Our target is an IrrE N-terminal-like domain-containing protein from Bacillota, possibly just one domain of it. The site is a β-strand with hydrophobic side chains on one flank and helices bearing glutamates and a histidine on the other.

Here is the target: MTKLEEMLQQMEDKQVVVLEDRRLPRSVKGLYLWDEKQPLIILQPDMDGREKLCVLAEEIGHFETATMDMRYCSRYQIAFQERLAMERAIQWLVPFRGLEKAVRAHIWTPWDCAEYFGITEEMMGQAMDYYQHTAPQELARLKRFAYRHSIP

And here is our starting minibinder, 73 residues long: RKYPIHVLPAKNPEMTEADKERNREELEEGFIAVFEEAAAKGLSMEELLEKVLAVLEAADGNLVALYLPVEVN

Backbone model:
């Protein structure tokens, strides 16, 4: 089962409707809209598979972390909520244990990691930045391991 | 009632930070108006979605990422 299929199954189990809708303006990749009775995620239909996975993961992150009335929130509180959603998406798509497995398989360059996880290079960069801030010593250890084992 | 909404736009590298803030304010005003109407009139999900899409269409090409829950009870 692909990661995308797993995510879609999880949304179905939570009774979240996920669909593609041509009415989305071209400038919108994803839309999350929640009613207590029928949560809805709408995706732009023209995305490739890696981009679709990343967009869906981010929207699911917002579904899972939505907790506040943003109408009255400071810019800091809004940025914090967007960070929480992105962190949830990263944890799902690029768990640190998965990164350890990639390194042990000699997969460490941003391009190779993005291919290994089936995500965009942009999301891969966001994941590395996230771990640089949240687990800097653990990430440094993996970088040293990758460098040492990539030299013949 | 809560109506959280998140819009994930395509990247637009030509937008300045001032453009992004103005666009965010405009989207917030539009979505708040829609959600207040939905709470007052009891709009169906399809009616709500149509109004949300109209706000997005009006902003076409000038969108930023926005997360906006509104509770009106």
């Amino acid at each position: 089962m692909t990661k995308l299929e797993e995510m879609l199954q999880q949304m179905e189990d939570k009774q979240v409707v996920v669909l593609e809708d041509r009415r989305l303006p071209r400038s919108v990749k994803g839309l999350y809209l929640w009613d207590e009775k029928q949560p809805l995620i709408i995706l732009q239909p023209d995305m490739d598979g890696r981009e679709k996975l990343c967009v869906l993961a981010e929207e699911i992150g917002h579904f899972e972390t939505a907790t506040m009335d943003m109408r009255y929130c400071s810019r800091y509180q809004i940025a914090f909520q967007e960070r929480l959603a992105m962190e949830r998406a990263i944890q799902w798509l690029v768990p640190f244990r998965g990164l350890e497995k990639a390194v042990r398989a000699h997969i460490w360059t941003p391009w190779d990691c993005a291919e290994y996880f089936g995500i965009t290079e942009e999301m891969m960069g966001q994941a590395m930045d996230y771990y640089q801030h949240t687990a800097p010593q653990e990430l440094a250890r993996l970088k040293r391991f990758a460098y040492r084992h990539s030299i013949p | 009632r809560k109506y959280p909404i998140h819009v994930l736009p395509a990247k637009n590298p030509e937008m300045t930070e001032a453009d992004k803030e103005r666009n965010r304010e405009e989207l917030e005003e539009g979505f708040i108006a829609v959600f207040e109407e939905a709470a007052a009139k009891g709009l169906s999900m399809e009616e709500l979605l149509e109004k949300v899409l109209a706000v997005l269409e009006a902003a076409d090409g000038n969108l930023v990422a926005l997360y906006l829950p509104v509770e009106v009870n």

Every structure and binding outcome we discuss is a computed prediction, with no experimental measurement behind it.

The binder's first strand pairs with the target's backbone from Lys29 to Trp34. Its second helix covers target Leu31, Leu33 and Ile42, and its second strand lies near target Met70. A script chooses the substitutions, and we compare each variant with the template, the best design so far.

## Positions 65 and 71

Leucine in place of Ala65 and threonine in place of Glu71 in the binder produce about the same predicted binding as the template. The loop leucine rests against target Glu82, which alanine only brushes, while position 71 stays on the fringe, near target Arg71. The added contact brings no evident benefit, and we keep the starting design.

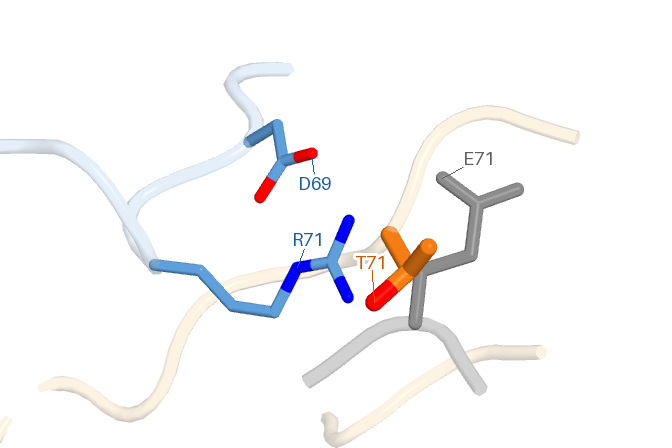
Threonine in place of Glu71 near target Asp69 and Arg71, with the old side chain gray, the new one orange and target residues blue. The close-ups each come from a single predicted structure, whose polar contacts are dashed; some don't hold up in repeat predictions, and the text doesn't count them.

## Positions 60 and 71

Binding-wise, the variant with isoleucine in place of Asp60 and aspartate in place of Glu71 is predicted to be impaired. The binder's loop trades a hydrogen bond to target Ser27 for nonpolar contact with Pro25, and position 71 loses its faint touch on the target. The lost hydrogen bond may matter, but we cannot separate the two substitutions.

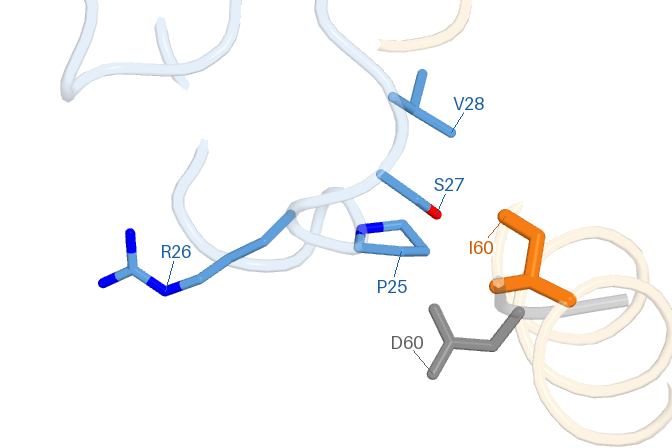
Isoleucine in place of Asp60, with target Pro25 through Val28.

## Position 10

Relative to the template, glutamate in place of Ala10 weakens the modelled association. The alanine, in the loop after the first strand, makes a backbone hydrogen bond with target Ser27. The variant cannot be placed reliably, so we have no new contacts to explain the result.

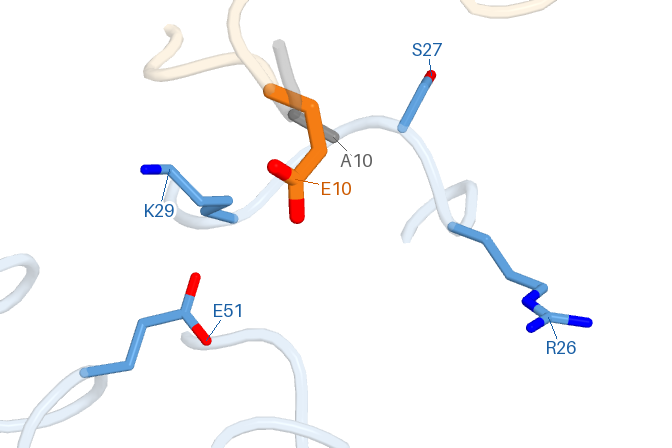
Glutamate in place of Ala10, with target Arg26, Ser27, Lys29 and Glu51.

## Position 8

Swapping in glutamine in place of Leu8 is expected to leave an equally good binder. Both residues pair with the backbone of target Lys29 and Gly30 and sit against Val55 and Glu58. Glutamine adds hydrogen bonds to target Glu59 and the Val55 backbone, perhaps only repaying the cost of taking its amide out of water. The template stays.

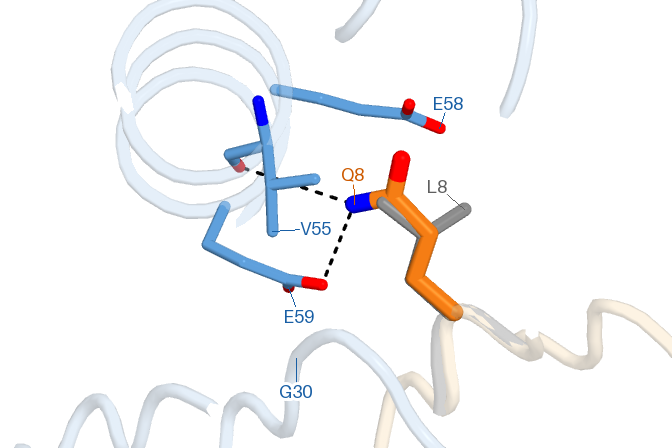
Glutamine in place of Leu8, with target Gly30, Val55, Glu58 and Glu59.

## Positions 8 and 10

Glutamine in place of Leu8 together with glutamate in place of Ala10 produces tighter predicted binding than the template. Binder Gln8 makes the hydrogen bonds we just met. Binder Glu10 keeps the backbone bond to target Ser27 and also lies against Lys29, whose positive charge should suit it.

Notice that neither substitution helps alone. One reading is that glutamine anchors the end of the strand well enough for glutamate to settle beside the lysine. We carry both forward.

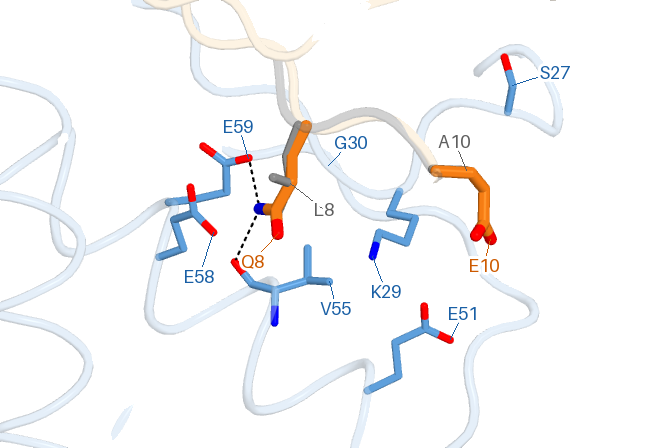
Glutamine in place of Leu8 and glutamate in place of Ala10, with target Ser27, Lys29, Val55 and Glu59.

## Position 24

With lysine in place of Arg24, computed binding is improved. The arginine, on the binder's first helix, sits close to another positive charge, target Arg75. Lysine is positive too, but it hardly reaches that residue, so it plausibly eases the repulsion. Elsewhere, binder Tyr67 gains a hydrogen bond to target Gln81. Lys24 joins the template.

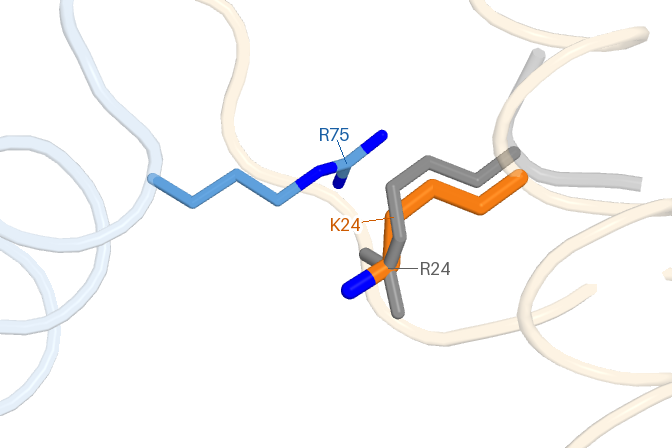
Lysine in place of Arg24, with target Arg75.

## Position 6

Asparagine in place of His6 greatly weakens the predicted association. From the middle of the first strand, histidine nestles among target Tyr32, Glu58, Glu59 and His62, hydrogen bonding to the last two. Asparagine preserves the hydrogen bonds but loses the close fit against the glutamates, and binder Arg1 loses its salt bridge to target Glu36. This spot seems to need the ring's bulk as well as its polarity.

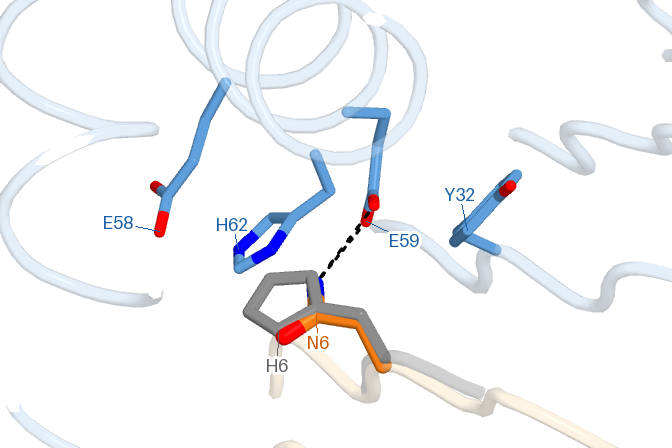
Asparagine in place of His6, with target Tyr32, Glu58, Glu59 and His62.

## Positions 2 and 57

Putting glycine in place of Lys2 and alanine in place of Glu57 leaves a binder predicted to be weaker. Both positions only graze the target, before and after, though binder Tyr67 loses its hydrogen bond to target Gln81. Glycine may loosen the start of the first strand, but its effect is not isolated here.

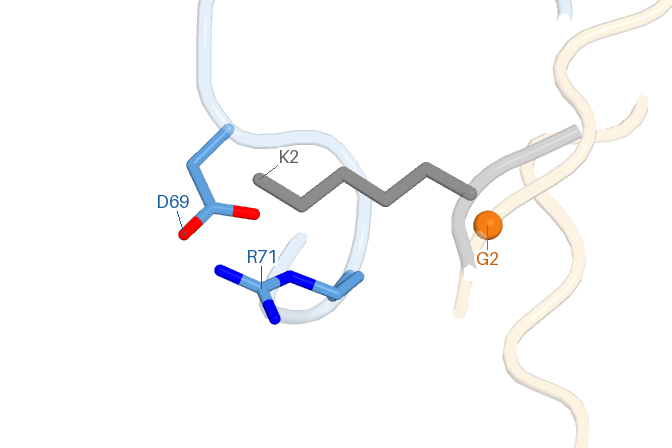
Glycine in place of Lys2, with target Asp69 and Arg71.

## Positions 5 and 28

Leucine in place of Ile5 and asparagine in place of Glu28 produce far looser modelled binding. Leucine meets target Leu31 and Leu33 just as isoleucine does, while position 28, on the first helix, gives up a slight contact with target Arg75. The cost could lie in losing a β-branched residue, which favors strands, or a negative charge near that arginine. The contacts don't settle it.

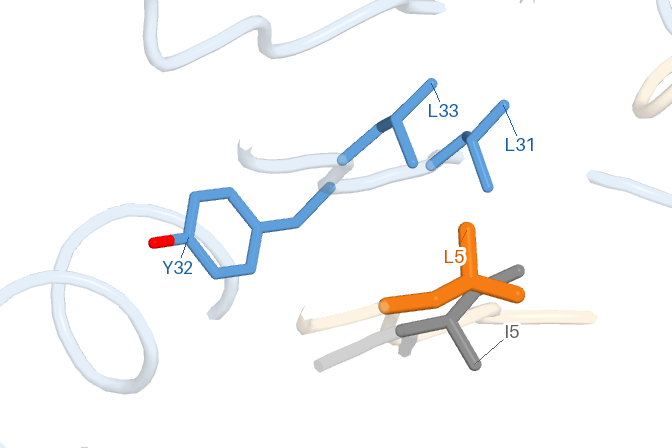
Leucine in place of Ile5, with target Leu31, Tyr32 and Leu33.

## Position 32

The variant with threonine in place of Ile32 is severely impaired in predicted binding. Neither residue holds a lasting contact with the target, so direct interactions don't explain this. Possibly isoleucine, on the first helix, supports the binder's own core in a way that a smaller, more polar residue cannot.

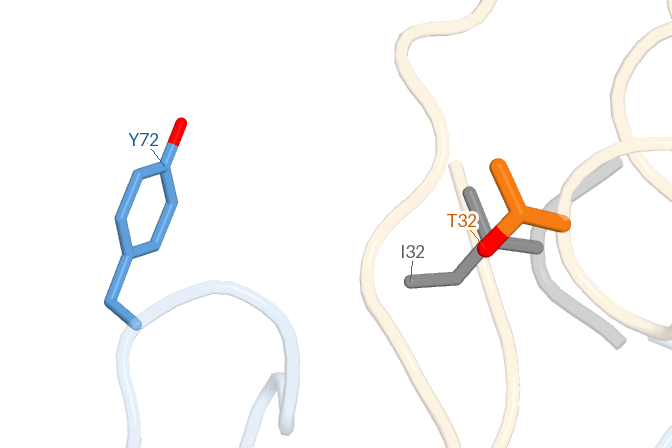
Threonine in place of Ile32, with target Tyr72.

## Position 4

Relative to the template, alanine in place of Pro4 greatly strengthens the computed association. Both residues lean on target Trp34 and hydrogen bond with its backbone. The difference appears nearby, where binder Lys2 now settles against target Trp34 and Glu36 and bonds to the backbone of Met68.

Proline has a constrained backbone and no amide hydrogen, so removing it probably lets the start of the strand lie better along the target. We carry Ala4 forward.

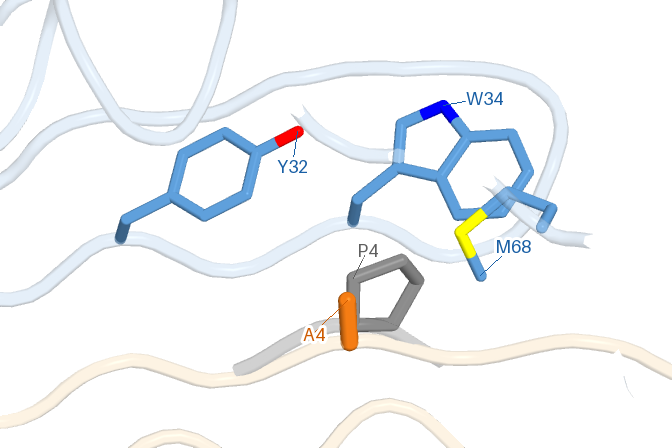
Alanine in place of Pro4, with target Tyr32, Trp34 and Met68.

## Position 46

Swapping in aspartate in place of Glu46 is expected to leave an equally good binder. The shorter side chain, on the second helix, loses the salt bridge to target Arg23, which suggests that this bridge contributes little. The template keeps its glutamate.

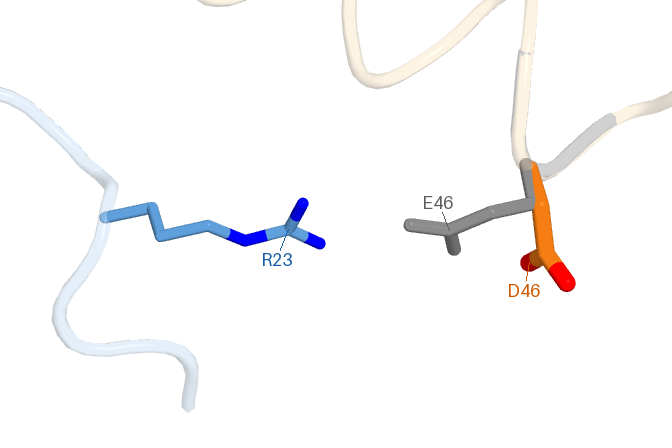
Aspartate in place of Glu46, with target Arg23.

## Positions 49 and 67

Arginine in place of Leu49 and asparagine in place of Tyr67 produce looser predicted binding. The arginine gains a salt bridge to target Asp21, but it gives up contact with Leu33 and brings its charge close to Arg23. On the second strand, asparagine loses tyrosine's contact and hydrogen bond with target Gln81. Either substitution could be responsible.

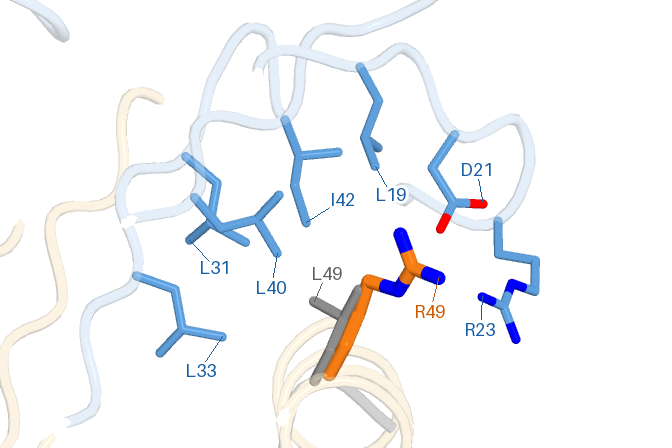
Arginine in place of Leu49, with target Asp21, Arg23, Leu33 and Ile42.

## Position 4 again

With glutamine in place of Ala4, modelled binding is essentially unchanged. Glutamine keeps the backbone bond to target Trp34 and also reaches Tyr32 and Met70, while binder Tyr67 loses its bond to target Gln81. A small and a long side chain doing equally well supports the idea that being rid of proline is what counts. Alanine stays.

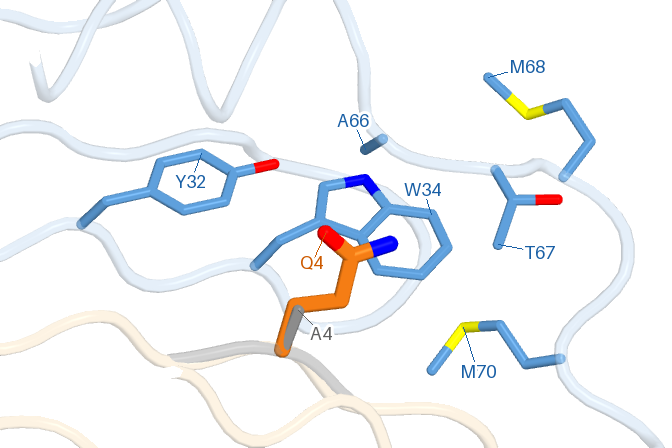
Glutamine in place of Ala4, with target Tyr32, Trp34 and Met70.

## Position 50

Isoleucine in place of Glu50 does not appreciably alter the predicted association. From the second helix, either side chain only skims target Arg23, so there is apparently little to gain or lose. We keep the template.

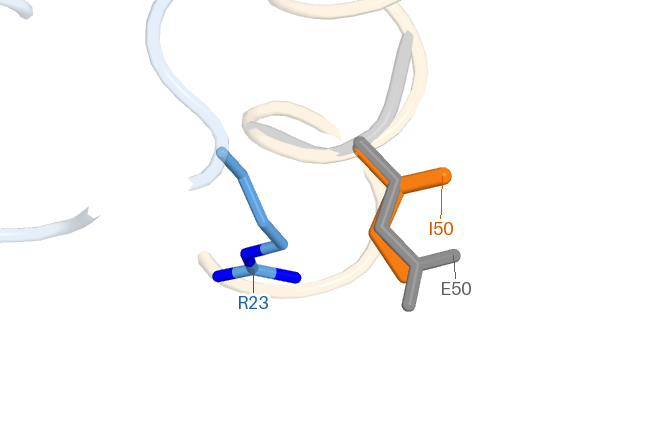
Isoleucine in place of Glu50, with target Arg23.

## Positions 4 and 8

Restoring proline in place of Ala4 and leucine in place of Gln8 leaves a binder computed to be far weaker. Leucine cannot make glutamine's side-chain hydrogen bonds to target Val55 and Glu59, and binder Lys2 comes away from target Trp34 and Glu36. Both reversals probably contribute, since we have already seen proline fare poorly here, and likewise binder Glu10 without Gln8.

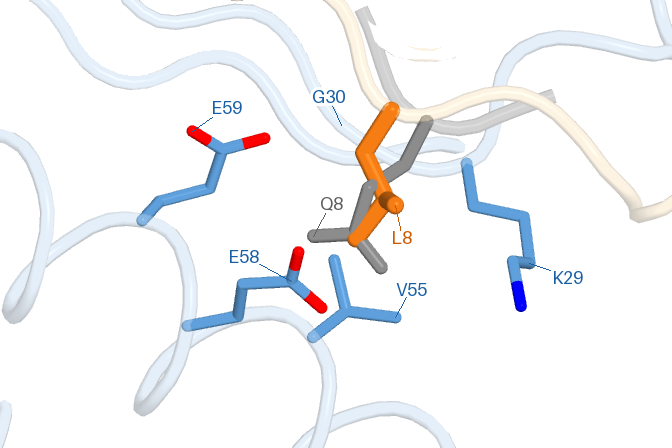
Leucine in place of Gln8, with target Gly30, Val55, Glu58 and Glu59.

## Positions 9 and 57

Arginine in place of Pro9 and serine in place of Glu57 produce looser predicted binding. Both positions remain at the margin of the interface, but binder Arg1 loses its salt bridge to target Glu36, and binder Glu10 fits less closely against target Ser27. A positive charge near target Lys29 might be unwelcome, though the contacts show no clear cause.

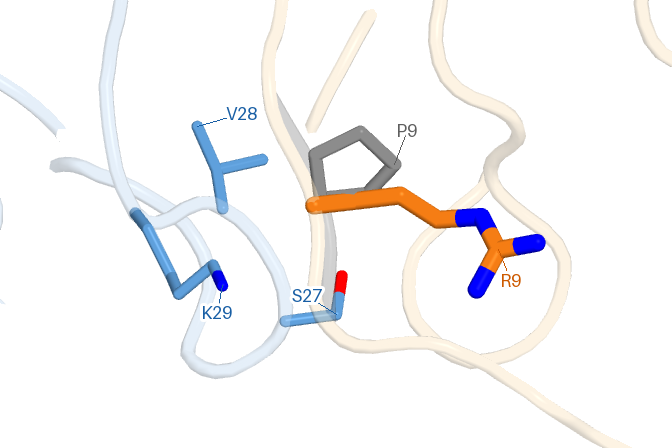
Arginine in place of Pro9, with target Ser27, Val28 and Lys29.

## Positions 48 and 71

Binding-wise, the variant with alanine in place of Leu48 and glutamine in place of Glu71 is predicted to be unchanged. Alanine no longer reaches target Leu33, while glutamine touches target Met70 as glutamate does. Other binder residues, including Ile5 and Leu49, also cover that leucine and may cushion the loss. Neither substitution is kept.

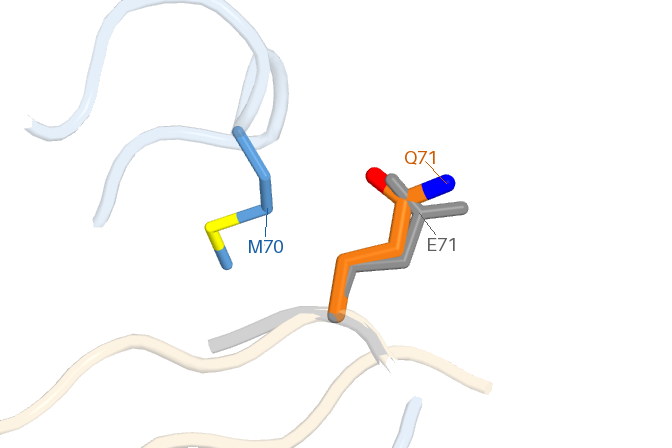
Glutamine in place of Glu71, with target Met70.

## Positions 9 and 58

Alanine in place of Pro9 and proline in place of Ala58 do not noticeably alter the modelled association. Position 9 still only brushes target Ser27 through Lys29, and position 58 stays clear of the target. Binder Asp60 gains hydrogen bonds to the backbone of target Arg26 and Ser27, with no net benefit, so the template stands.

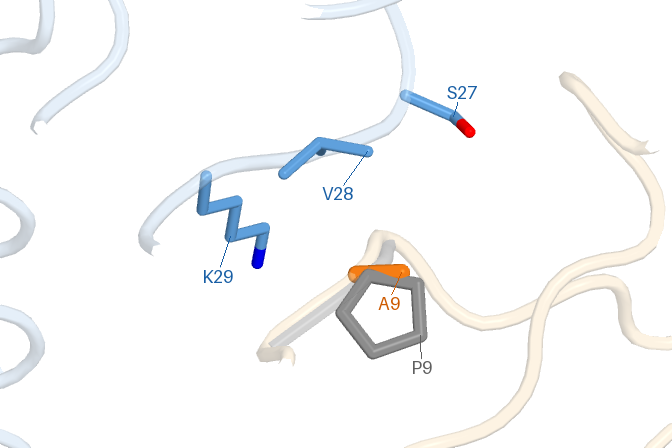
Alanine in place of Pro9, with target Ser27, Val28 and Lys29.

## What this target wants

Our best design, then, carries Ala4, Gln8, Glu10 and Lys24. It is predicted to bind far better than the starting design, and its interface is modelled with confidence.

Here is its sequence: RKYAIHVQPEKNPEMTEADKERNKEELEEGFIAVFEEAAAKGLSMEELLEKVLAVLEAADGNLVALYLPVEVN

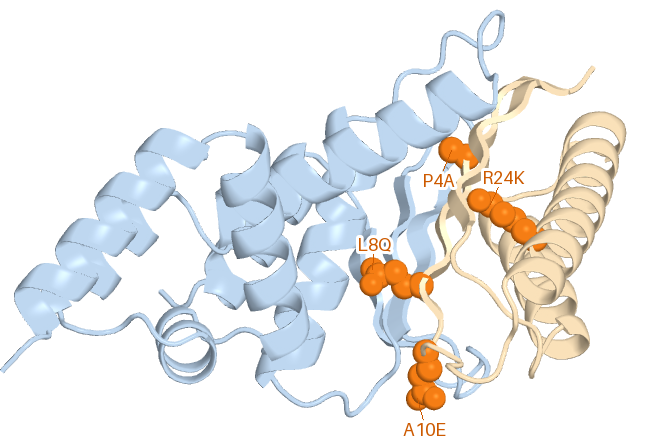
The whole final complex, with the target pale blue, the binder pale orange and side chains that differ from the start as orange spheres.

Above all, the predictions favor a binder strand that pairs cleanly with the target's backbone. Position 4 takes alanine or glutamine in preference to proline. Position 6 favors histidine's polar ring over the smaller asparagine. Glutamine at 8, bonding to target Val55 and Glu59, pays off together with glutamate at 10, beside target Lys29.

Around that strand, the favored design covers target Leu31, Leu33 and Ile42 with hydrophobic side chains, including binder Ile5, Met45, Leu49 and Val52. It also retains binder Lys2, Asp60 and Tyr67 for their hydrogen bonds, although none of these residues is tested alone. Binder positions 46 and 50 look tolerant, as do 48 and 71 in at least one pairing.

The predictions argue against arginine at binder position 24, close to target Arg75, and more tentatively against putting a charge into the hydrophobic patch. They also favor keeping a bulky hydrophobic residue at binder position 32, even though it makes no steady contact with the target.